# Refining a minibinder against ribosomal protein uS9

The target was small ribosomal subunit protein uS9 from Gammaproteobacteria.

Target sequence: MAKKLEQSLGTGRRKSSSARVFLRPGKGSITVNDRSLDNFFGRETDRMVVMQPLVLLDVVNKFDILATIKGGGTTGQAGALRHGITRALIKYEKEQEGSENGYGSWHKALKTAGFVTRDPREVERKKVGRHKARKNIQFSKR

Starting binder: DVEKLLKYLRERFKVKQVYESENIKLFKLRDKDDNAVGIVMIVPKNGKYEVVIMFFEDGKYYTKEFEIEQ

Backbone model:
């Protein structure tokens, strides 16, 4: 069709952390405060948090992301970045469709996953699972 | 081991690896209607794998962490 938005701006927040996210079609590069994602977040779980919306939509290698983060600790920063990426993706989808008919499929999936809200509830952080994958995985049971 | 975990998950979900960087692999879980219902992270460490599974439920999610043997 005619001209489409080449990049989307999203902002995100988590506790005292804030993130500004510029998302554009690309090859999957992610830069945070002029550093690569792996360099900025040493913990694998923080990197997972950031990647979750992209994984959910199966667009990991479809966008280049430039982000600036300020404030808070690394866990809050990862959450803020996830929130900002989510909002940038929703904006991108809305501009690509050229209409605003409630939620597009990306918006619905991201909302169902809880990425749209700034402070989604986490139920469990750590549990030791041993003895193979056949063990019944138990959730919410503390 | 990882292959047993993935086989177990594929019995219940559609499982697709969607990301790999350094030591991290991320998988998307879908139900039979192709709704995204979870994400799995697998990280090798010291002869074991650390696994984090996230399941989605009504705008919230549950995260479960555990280790499995290689």
């Amino acid at each position: 069709m005619a001209k489409k938005l080449e990049q989307s701006l999203g902002t995100g927040r988590r506790k005292s952390s804030s993130a500004r996210v510029f998302l554009r079609p690309g090859k999957g590069s992610i830069t945070v405060n002029d550093r690569s994602l792996d360099n900025f977040f040493g913990r694998e779980t923080d990197r997972m948090v950031v990647m979750q919306p992209l994984v959910l939509l199966d667009v990991v290698n479809k966008f280049d992301i430039l982000a600036t983060i300020k404030g808070g600790g690394t866990t809050g920063q990862a959450g803020a970045l996830r929130h900002g990426i989510t909002r940038a993706l929703i904006k991108y989808e809305k501009e690509q469709e050229g209409s605003e008919n409630g939620y597009g499929s990306w918006h619905k999936a991201l909302k169902t996953a809880g990425f749209v809200t700034r402070d989604p509830r986490e139920v469990e952080r750590k549990k030791v699972g041993r003895h193979k994958a056949r063990k019944n995985i138990q959730f919410s049971k503390r | 081991d990882v292959e047993k975990l993935l086989k177990y998950l594929r019995e219940r979900f559609k499982v697709k690896q969607v990301y790999e960087s350094e030591n991290i692999k991320l998988f998307k879980l879908r139900d039979k209607d192709d709704n995204a219902v979870g994400i799995v992270m697998i990280v090798p460490k010291n002869g074991k794998y650390e696994v984090v599974i996230m399941f989605f439920e009504d705008g919230k999610y549950y995260t479960k962490e555990f280790e499995i043997e290689q």

All structures and binding effects described here were predicted by computer rather than measured.

## Trial 1: L26M

L26M, in the binder's second strand, had a positive predicted effect and became the baseline, the best design so far. Leu26 had rested against target Met51 and Val55. Methionine kept both contacts and also reached target Met48 and Gln52, suggesting that its longer, flexible side chain fitted this helical surface better.

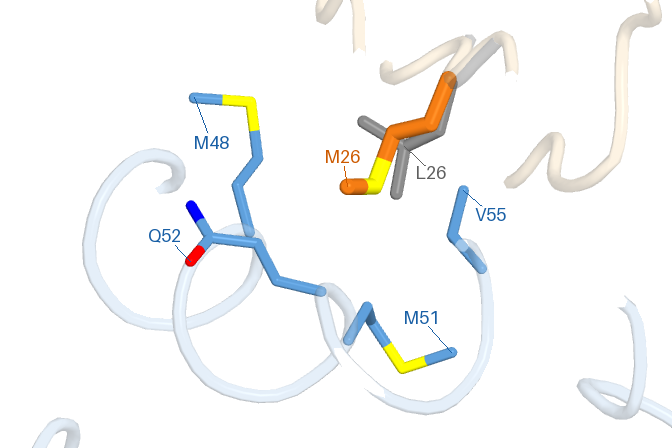
L26M beside target Met48, Met51, Gln52 and Val55, with the old side chain gray, the new one orange and target residues blue. Only one of the repeated predictions is pictured each time, with dashes for its possible hydrogen bonds; the description keeps to bonds found in a majority of the models.

## Trial 2: E50D+Y61Q

The predicted effect of E50D+Y61Q was positive, and both substitutions were kept. In strand 5, binder Tyr61 had hydrogen-bonded to target Arg82 and touched Phe115, Pro120 and Arg121. The smaller glutamine stayed against Pro120 and hydrogen-bonded to the backbone of target Ala113. Binder position 50, in strand 4, had no lasting target contact before or after, making Y61Q the likelier contributor, though it was not tested alone.

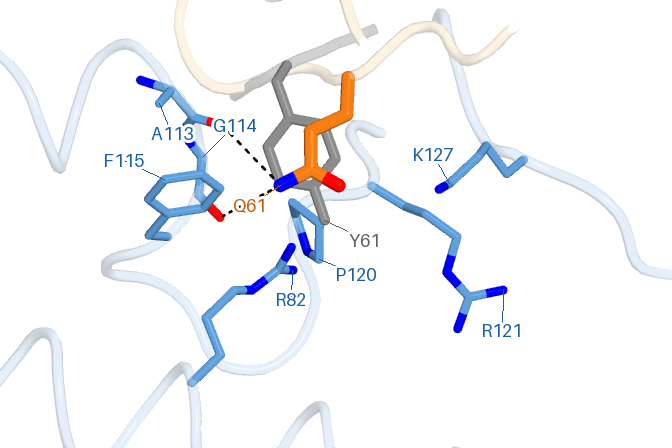
Y61Q among target residues including Arg82, Ala113, Phe115 and Pro120.

## Trial 3: Y19W+I24V+K60Y+Q61M

For Y19W+I24V+K60Y+Q61M, the predicted effect was strongly negative, so the baseline stood. Binder Tyr19 had contacted target Met51 and Val60, binder Ile24 had met target Glu44, and binder Lys60 had grazed the surface. Methionine could not reproduce the side-chain hydrogen bonding of binder Gln61, but the variant could not be placed reliably on the target, leaving the cause unresolved.

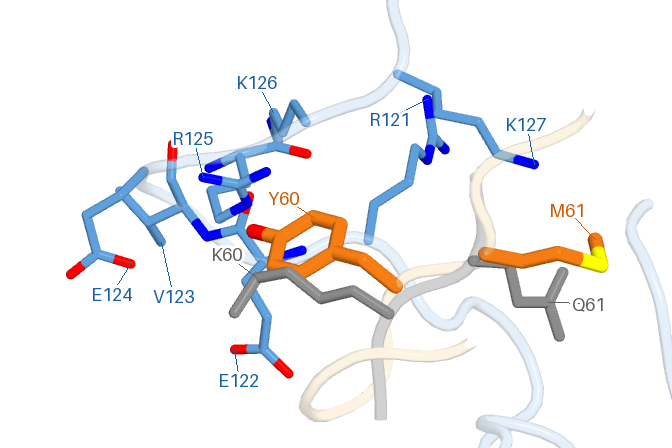
Q61M and K60Y laid onto the earlier pose, beside target Arg121 through Lys127.

## Trial 4: K16S+A36I

K16S+A36I was dropped after a negative predicted effect. Serine in strand 1 gave up the salt bridge from binder Lys16 to target Asp58, while binder loop residue 36 touched target Leu56 as either alanine or isoleucine. The binder shifted, and its Val18 also lost Asp58. The missing charge pair was a plausible cause, although the substitutions were not separated.

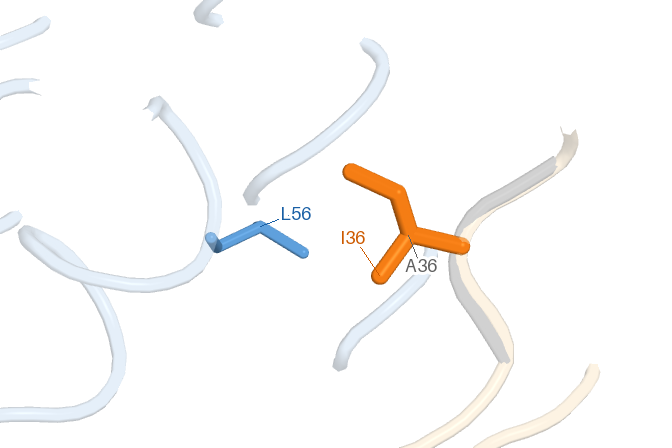
A36I beside target Leu56, with the old binder laid onto the new pose.

## Trial 5: M41E+K60R

Together, M41E+K60R gave a positive predicted effect and entered the baseline. In strand 3, binder Met41 had touched target Thr45 and Met48. Glutamate retained Met48 and hydrogen-bonded to target Gln52, apparently suiting a partly polar patch. Binder position 60 remained peripheral. As the pose shifted, binder Asn23 gained a hydrogen bond to target Glu44, and binder Phe56 reached target Thr112 and Phe115, so the benefit may have been spread out.

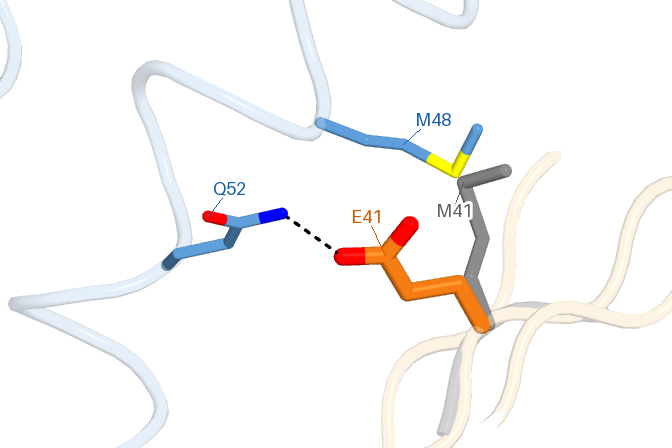
M41E near target Met48 and Gln52, with the old binder laid onto the new pose.

## Trial 6: Y19L

With Y19L, the predicted effect was negative, and tyrosine stayed. Leucine at this strand 1 position still met target Met51 but no longer reached Val60, and the hydrogen bond from binder Asn23 to target Glu44 disappeared. The aromatic ring probably spanned a hydrophobic patch too wide for leucine.

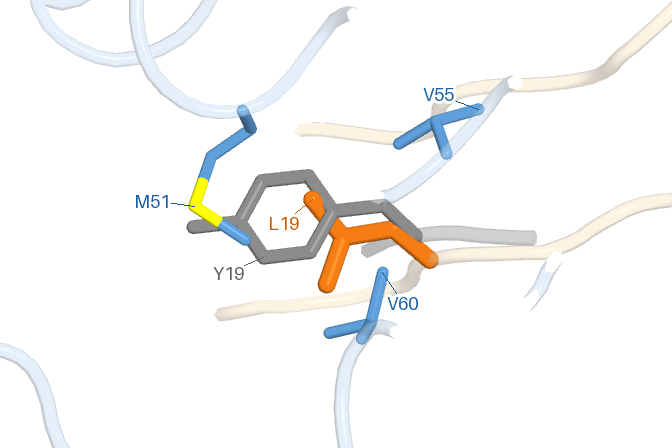
Y19L with target Met51, Val55 and Val60.

## Trial 7: F13W

F13W was neutral in the prediction and was not adopted. Neither ring at this binder loop position made lasting contact with the target. The pose moved, and binder Thr63 and Glu65 lost their contacts with target Arg125 at no evident cost.

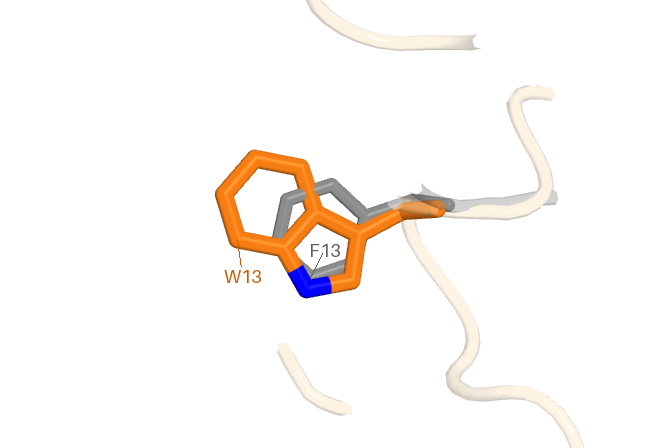
F13W with the old binder laid onto the new pose and no target residue close enough to draw.

## Trial 8: I24V+V43A

Shortening two side chains with I24V+V43A had a negative predicted effect, leaving the baseline unchanged. In strand 2, binder Val24 preserved the contacts with target Glu44 and Met48. In strand 3, binder Ala43 lost Met48 and only brushed Glu44. Thinner hydrophobic cover over Met48 may have mattered, though the binder also shifted and lost polar links to target Glu44 and Arg125.

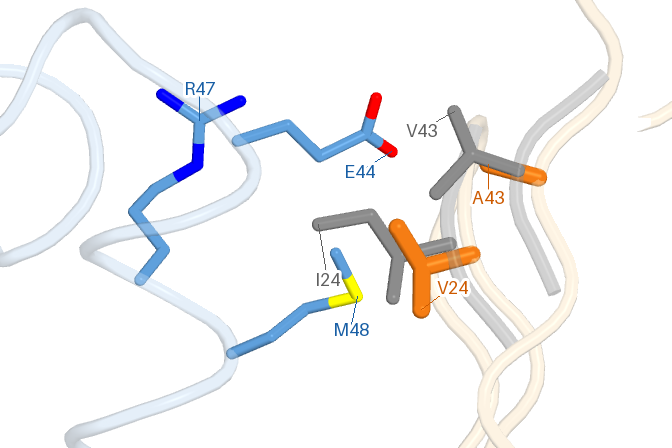
I24V and V43A beside target Glu44, Arg47 and Met48.

## Trial 9: K28R

K28R produced a positive predicted effect and was carried forward. Lysine in strand 2 had only skimmed target Val55 through Asp58. Arginine lay against Leu56 and formed a salt bridge with Asp58, probably helped by its longer reach and broad charged tip. Elsewhere, binder Gln61 gained a backbone hydrogen bond with target Val123.

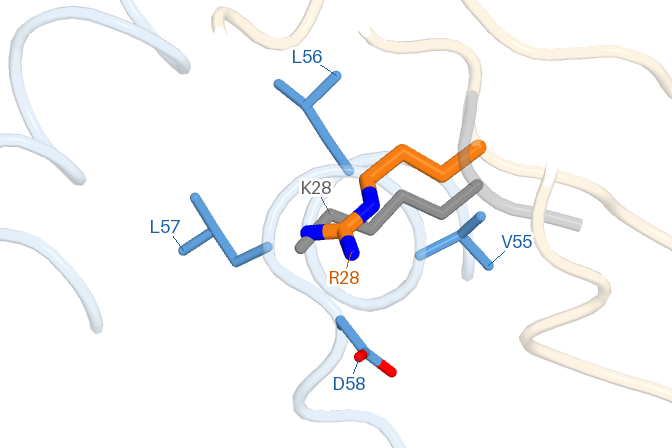
K28R next to target Val55, Leu56, Leu57 and Asp58.

## Trial 10: V18Y

A strongly negative predicted effect ruled out V18Y. In strand 1, binder Val18 had nestled against target Val55, Asp58 and Val60. No reliable bound arrangement emerged with tyrosine, whose ring may have been too large for that space.

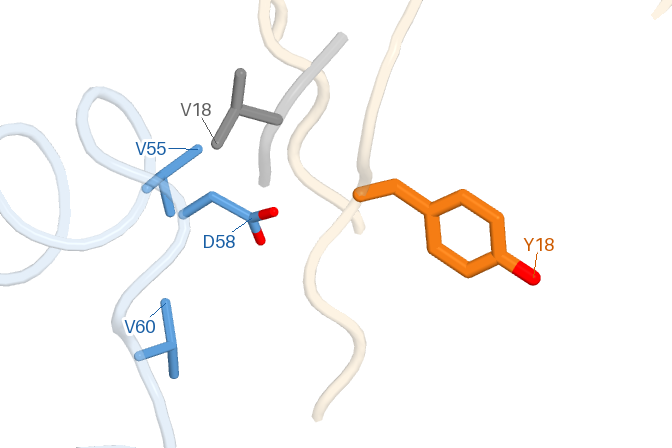
V18Y with target Val55, Asp58 and Val60.

## Trial 11: F56I

The predicted effect of F56I was negative, so phenylalanine remained in strand 4. Isoleucine preserved contacts with target Leu56, Thr112 and Ala113 but lost Phe115. The backbone bond between binder Gln61 and target Val123 also went. An aromatic ring seemed better able to cover this patch than a shorter, branched side chain.

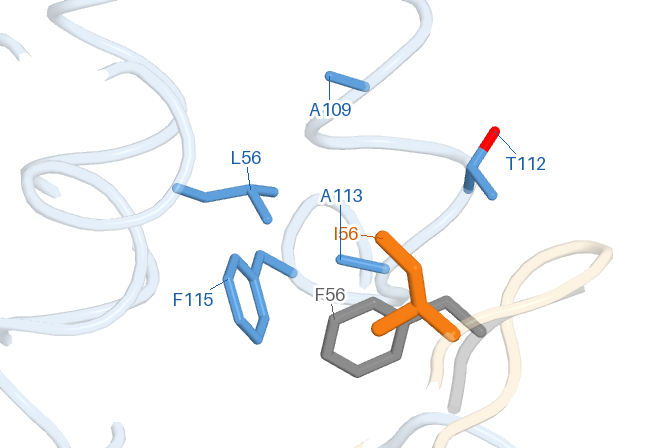
F56I among target Leu56, Ala109, Thr112, Ala113 and Phe115.

## Trial 12: Q61F

Q61F had a strongly negative predicted effect and was discarded. Binder Gln61 had hydrogen-bonded to the backbones of target Ala113 and Val123. Phenylalanine made neither bond and scarcely reached Ala113, while binder Thr63 and Glu65 lost packing against target Arg125. Consistent with trial 2, the site appeared to prefer a slim polar side chain to an aromatic ring.

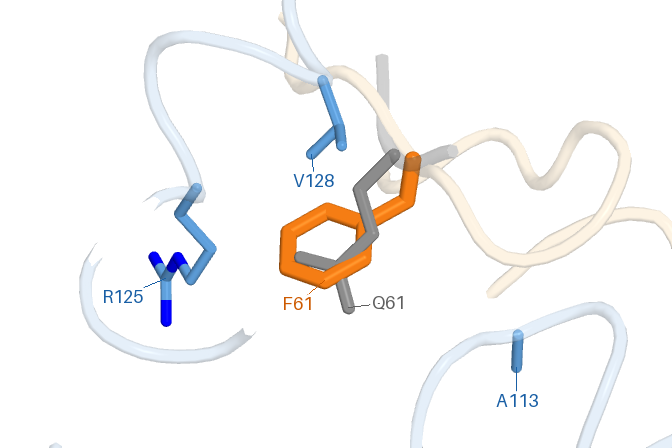
Q61F with target Ala113, Arg125 and Val128, the old binder laid onto the new pose.

## Trial 13: Y62F

Removing a hydroxyl group with Y62F had a neutral predicted effect, and the baseline held. The ring in strand 5 still rested on target Val123 but lost target Lys141, suggesting that the latter contact contributed little.

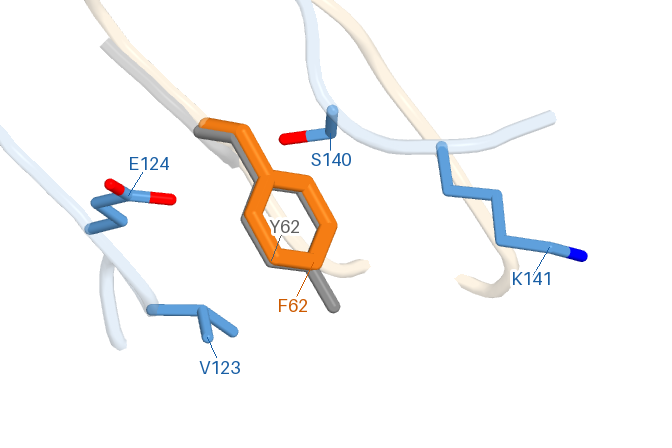
Y62F near target Val123, Glu124, Ser140 and Lys141.

## Trial 14: Q17L+R28V+M54I+E57K

Q17L+R28V+M54I+E57K became the baseline with a positive predicted effect. Binder Val28 kept target Leu56 but surrendered the salt bridge to Asp58. In strand 4, binder Ile54 loosened the contact with target Gln52, and binder Lys57 lost glutamate's salt bridge to target Lys141. Binder position 17, in strand 1, had no stable target contact either way. Although binder Ile39 gained target Val55, the contacts did not explain the improvement, and no single substitution could be credited.

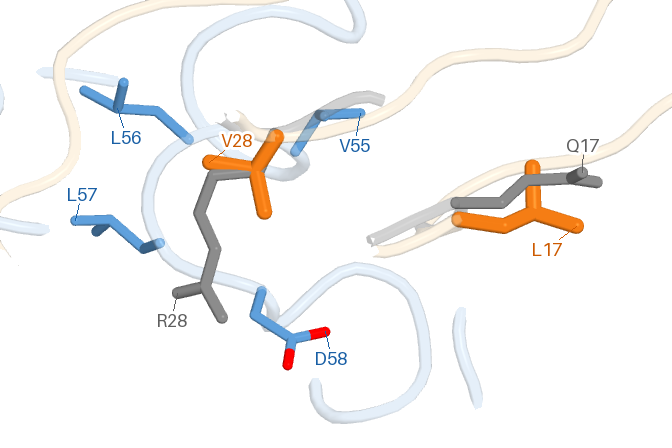
R28V and Q17L with target Val55, Leu56, Leu57 and Asp58.

## Trial 15: V18A+F27Y

The prediction for V18A+F27Y was neutral, and neither substitution was retained. Binder Ala18 kept target Val55 but lost Asp58 and Val60, while either ring at binder position 27, in strand 2, only grazed Val55. New contacts from binder Val28 and Val43 to target Val55 and Glu44, respectively, may have compensated.

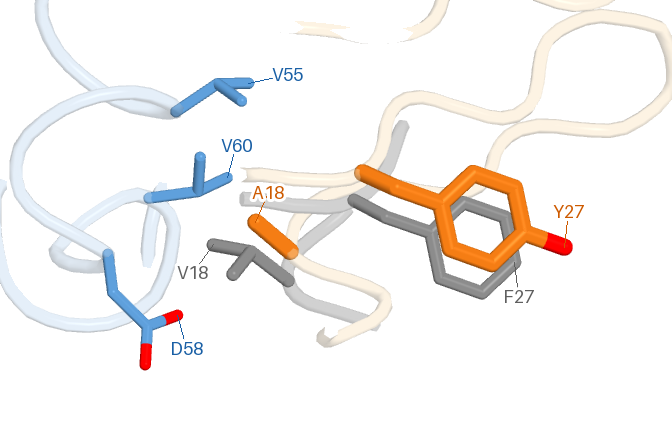
V18A and F27Y beside target Val55, Asp58 and Val60.

## Trial 16: T63P

T63P left predicted binding about the same and was set aside. In strand 5, binder Thr63 had formed backbone hydrogen bonds with target Glu124 and Lys126. Proline, which lacks a backbone amide hydrogen, lost these, and binder Glu65 lost its backbone bond to Lys126. The contacts did not reveal why this was tolerated.

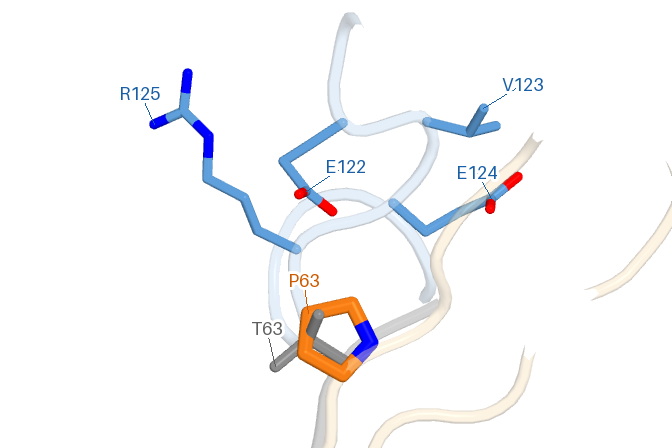
T63P alongside target Glu122, Val123, Glu124 and Arg125.

## Trial 17: V28W

For V28W, the predicted effect was strongly negative, and valine stayed. Binder Val28 had sat against target Leu56, whereas the tryptophan variant yielded no trustworthy complex. Since flexible lysine and arginine had both fitted here, rigid bulk was a likelier problem than length.

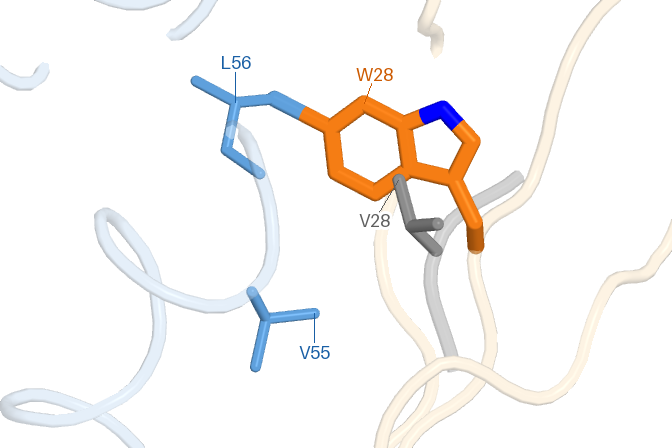
V28W beside target Val55 and Leu56.

## The final design

The best design came from trial 14 and carried Q17L+L26M+K28V+M41E+E50D+M54I+E57K+K60R+Y61Q relative to the start. Its predicted binding was far better than the starting design's, and its interface was modelled with confidence.

Final binder: DVEKLLKYLRERFKVKLVYESENIKMFVLRDKDDNAVGIVEIVPKNGKYDVVIIFFKDGRQYTKEFEIEQ

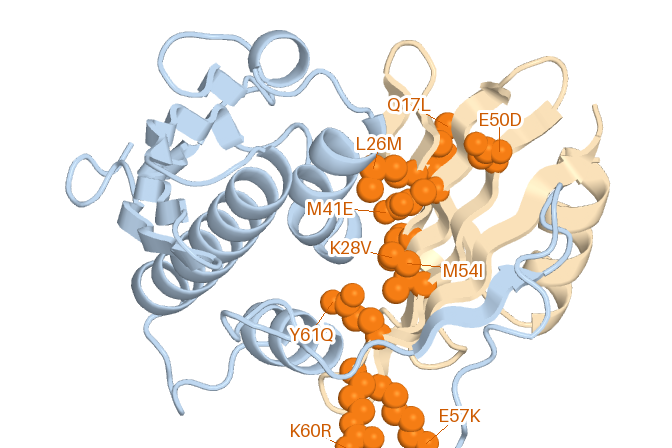
The final complex, with the target pale blue, the binder pale orange and side chains that differ from the start as orange spheres.

## What this target wants from a binder

The predictions favored a largely hydrophobic sheet against the target helix bearing Met48, Met51, Val55 and Leu56. On the binder, that meant flexible methionine at 26, aromatic rings at 19 and 56, and a small residue at 18, supported by Ile24, Ile39 and Val43. Position 28 accommodated arginine or, alongside other substitutions, valine.

The favored designs also offered polar partners: binder Lys16 for target Asp58, binder Glu41 for target Gln52, and binder Gln61 for the backbone of target Ala113. Binder Thr63 and Glu65 paired with the target strand from Glu124 to Val128, although some of that pairing appeared dispensable.

The predictions argued most strongly against bulky aromatics at binder positions 18, 28 and 61. They also disfavored smaller aliphatic replacements for binder Tyr19 and Phe56, shortening Ile24 and Val43 together, and the paired substitution that removed Lys16.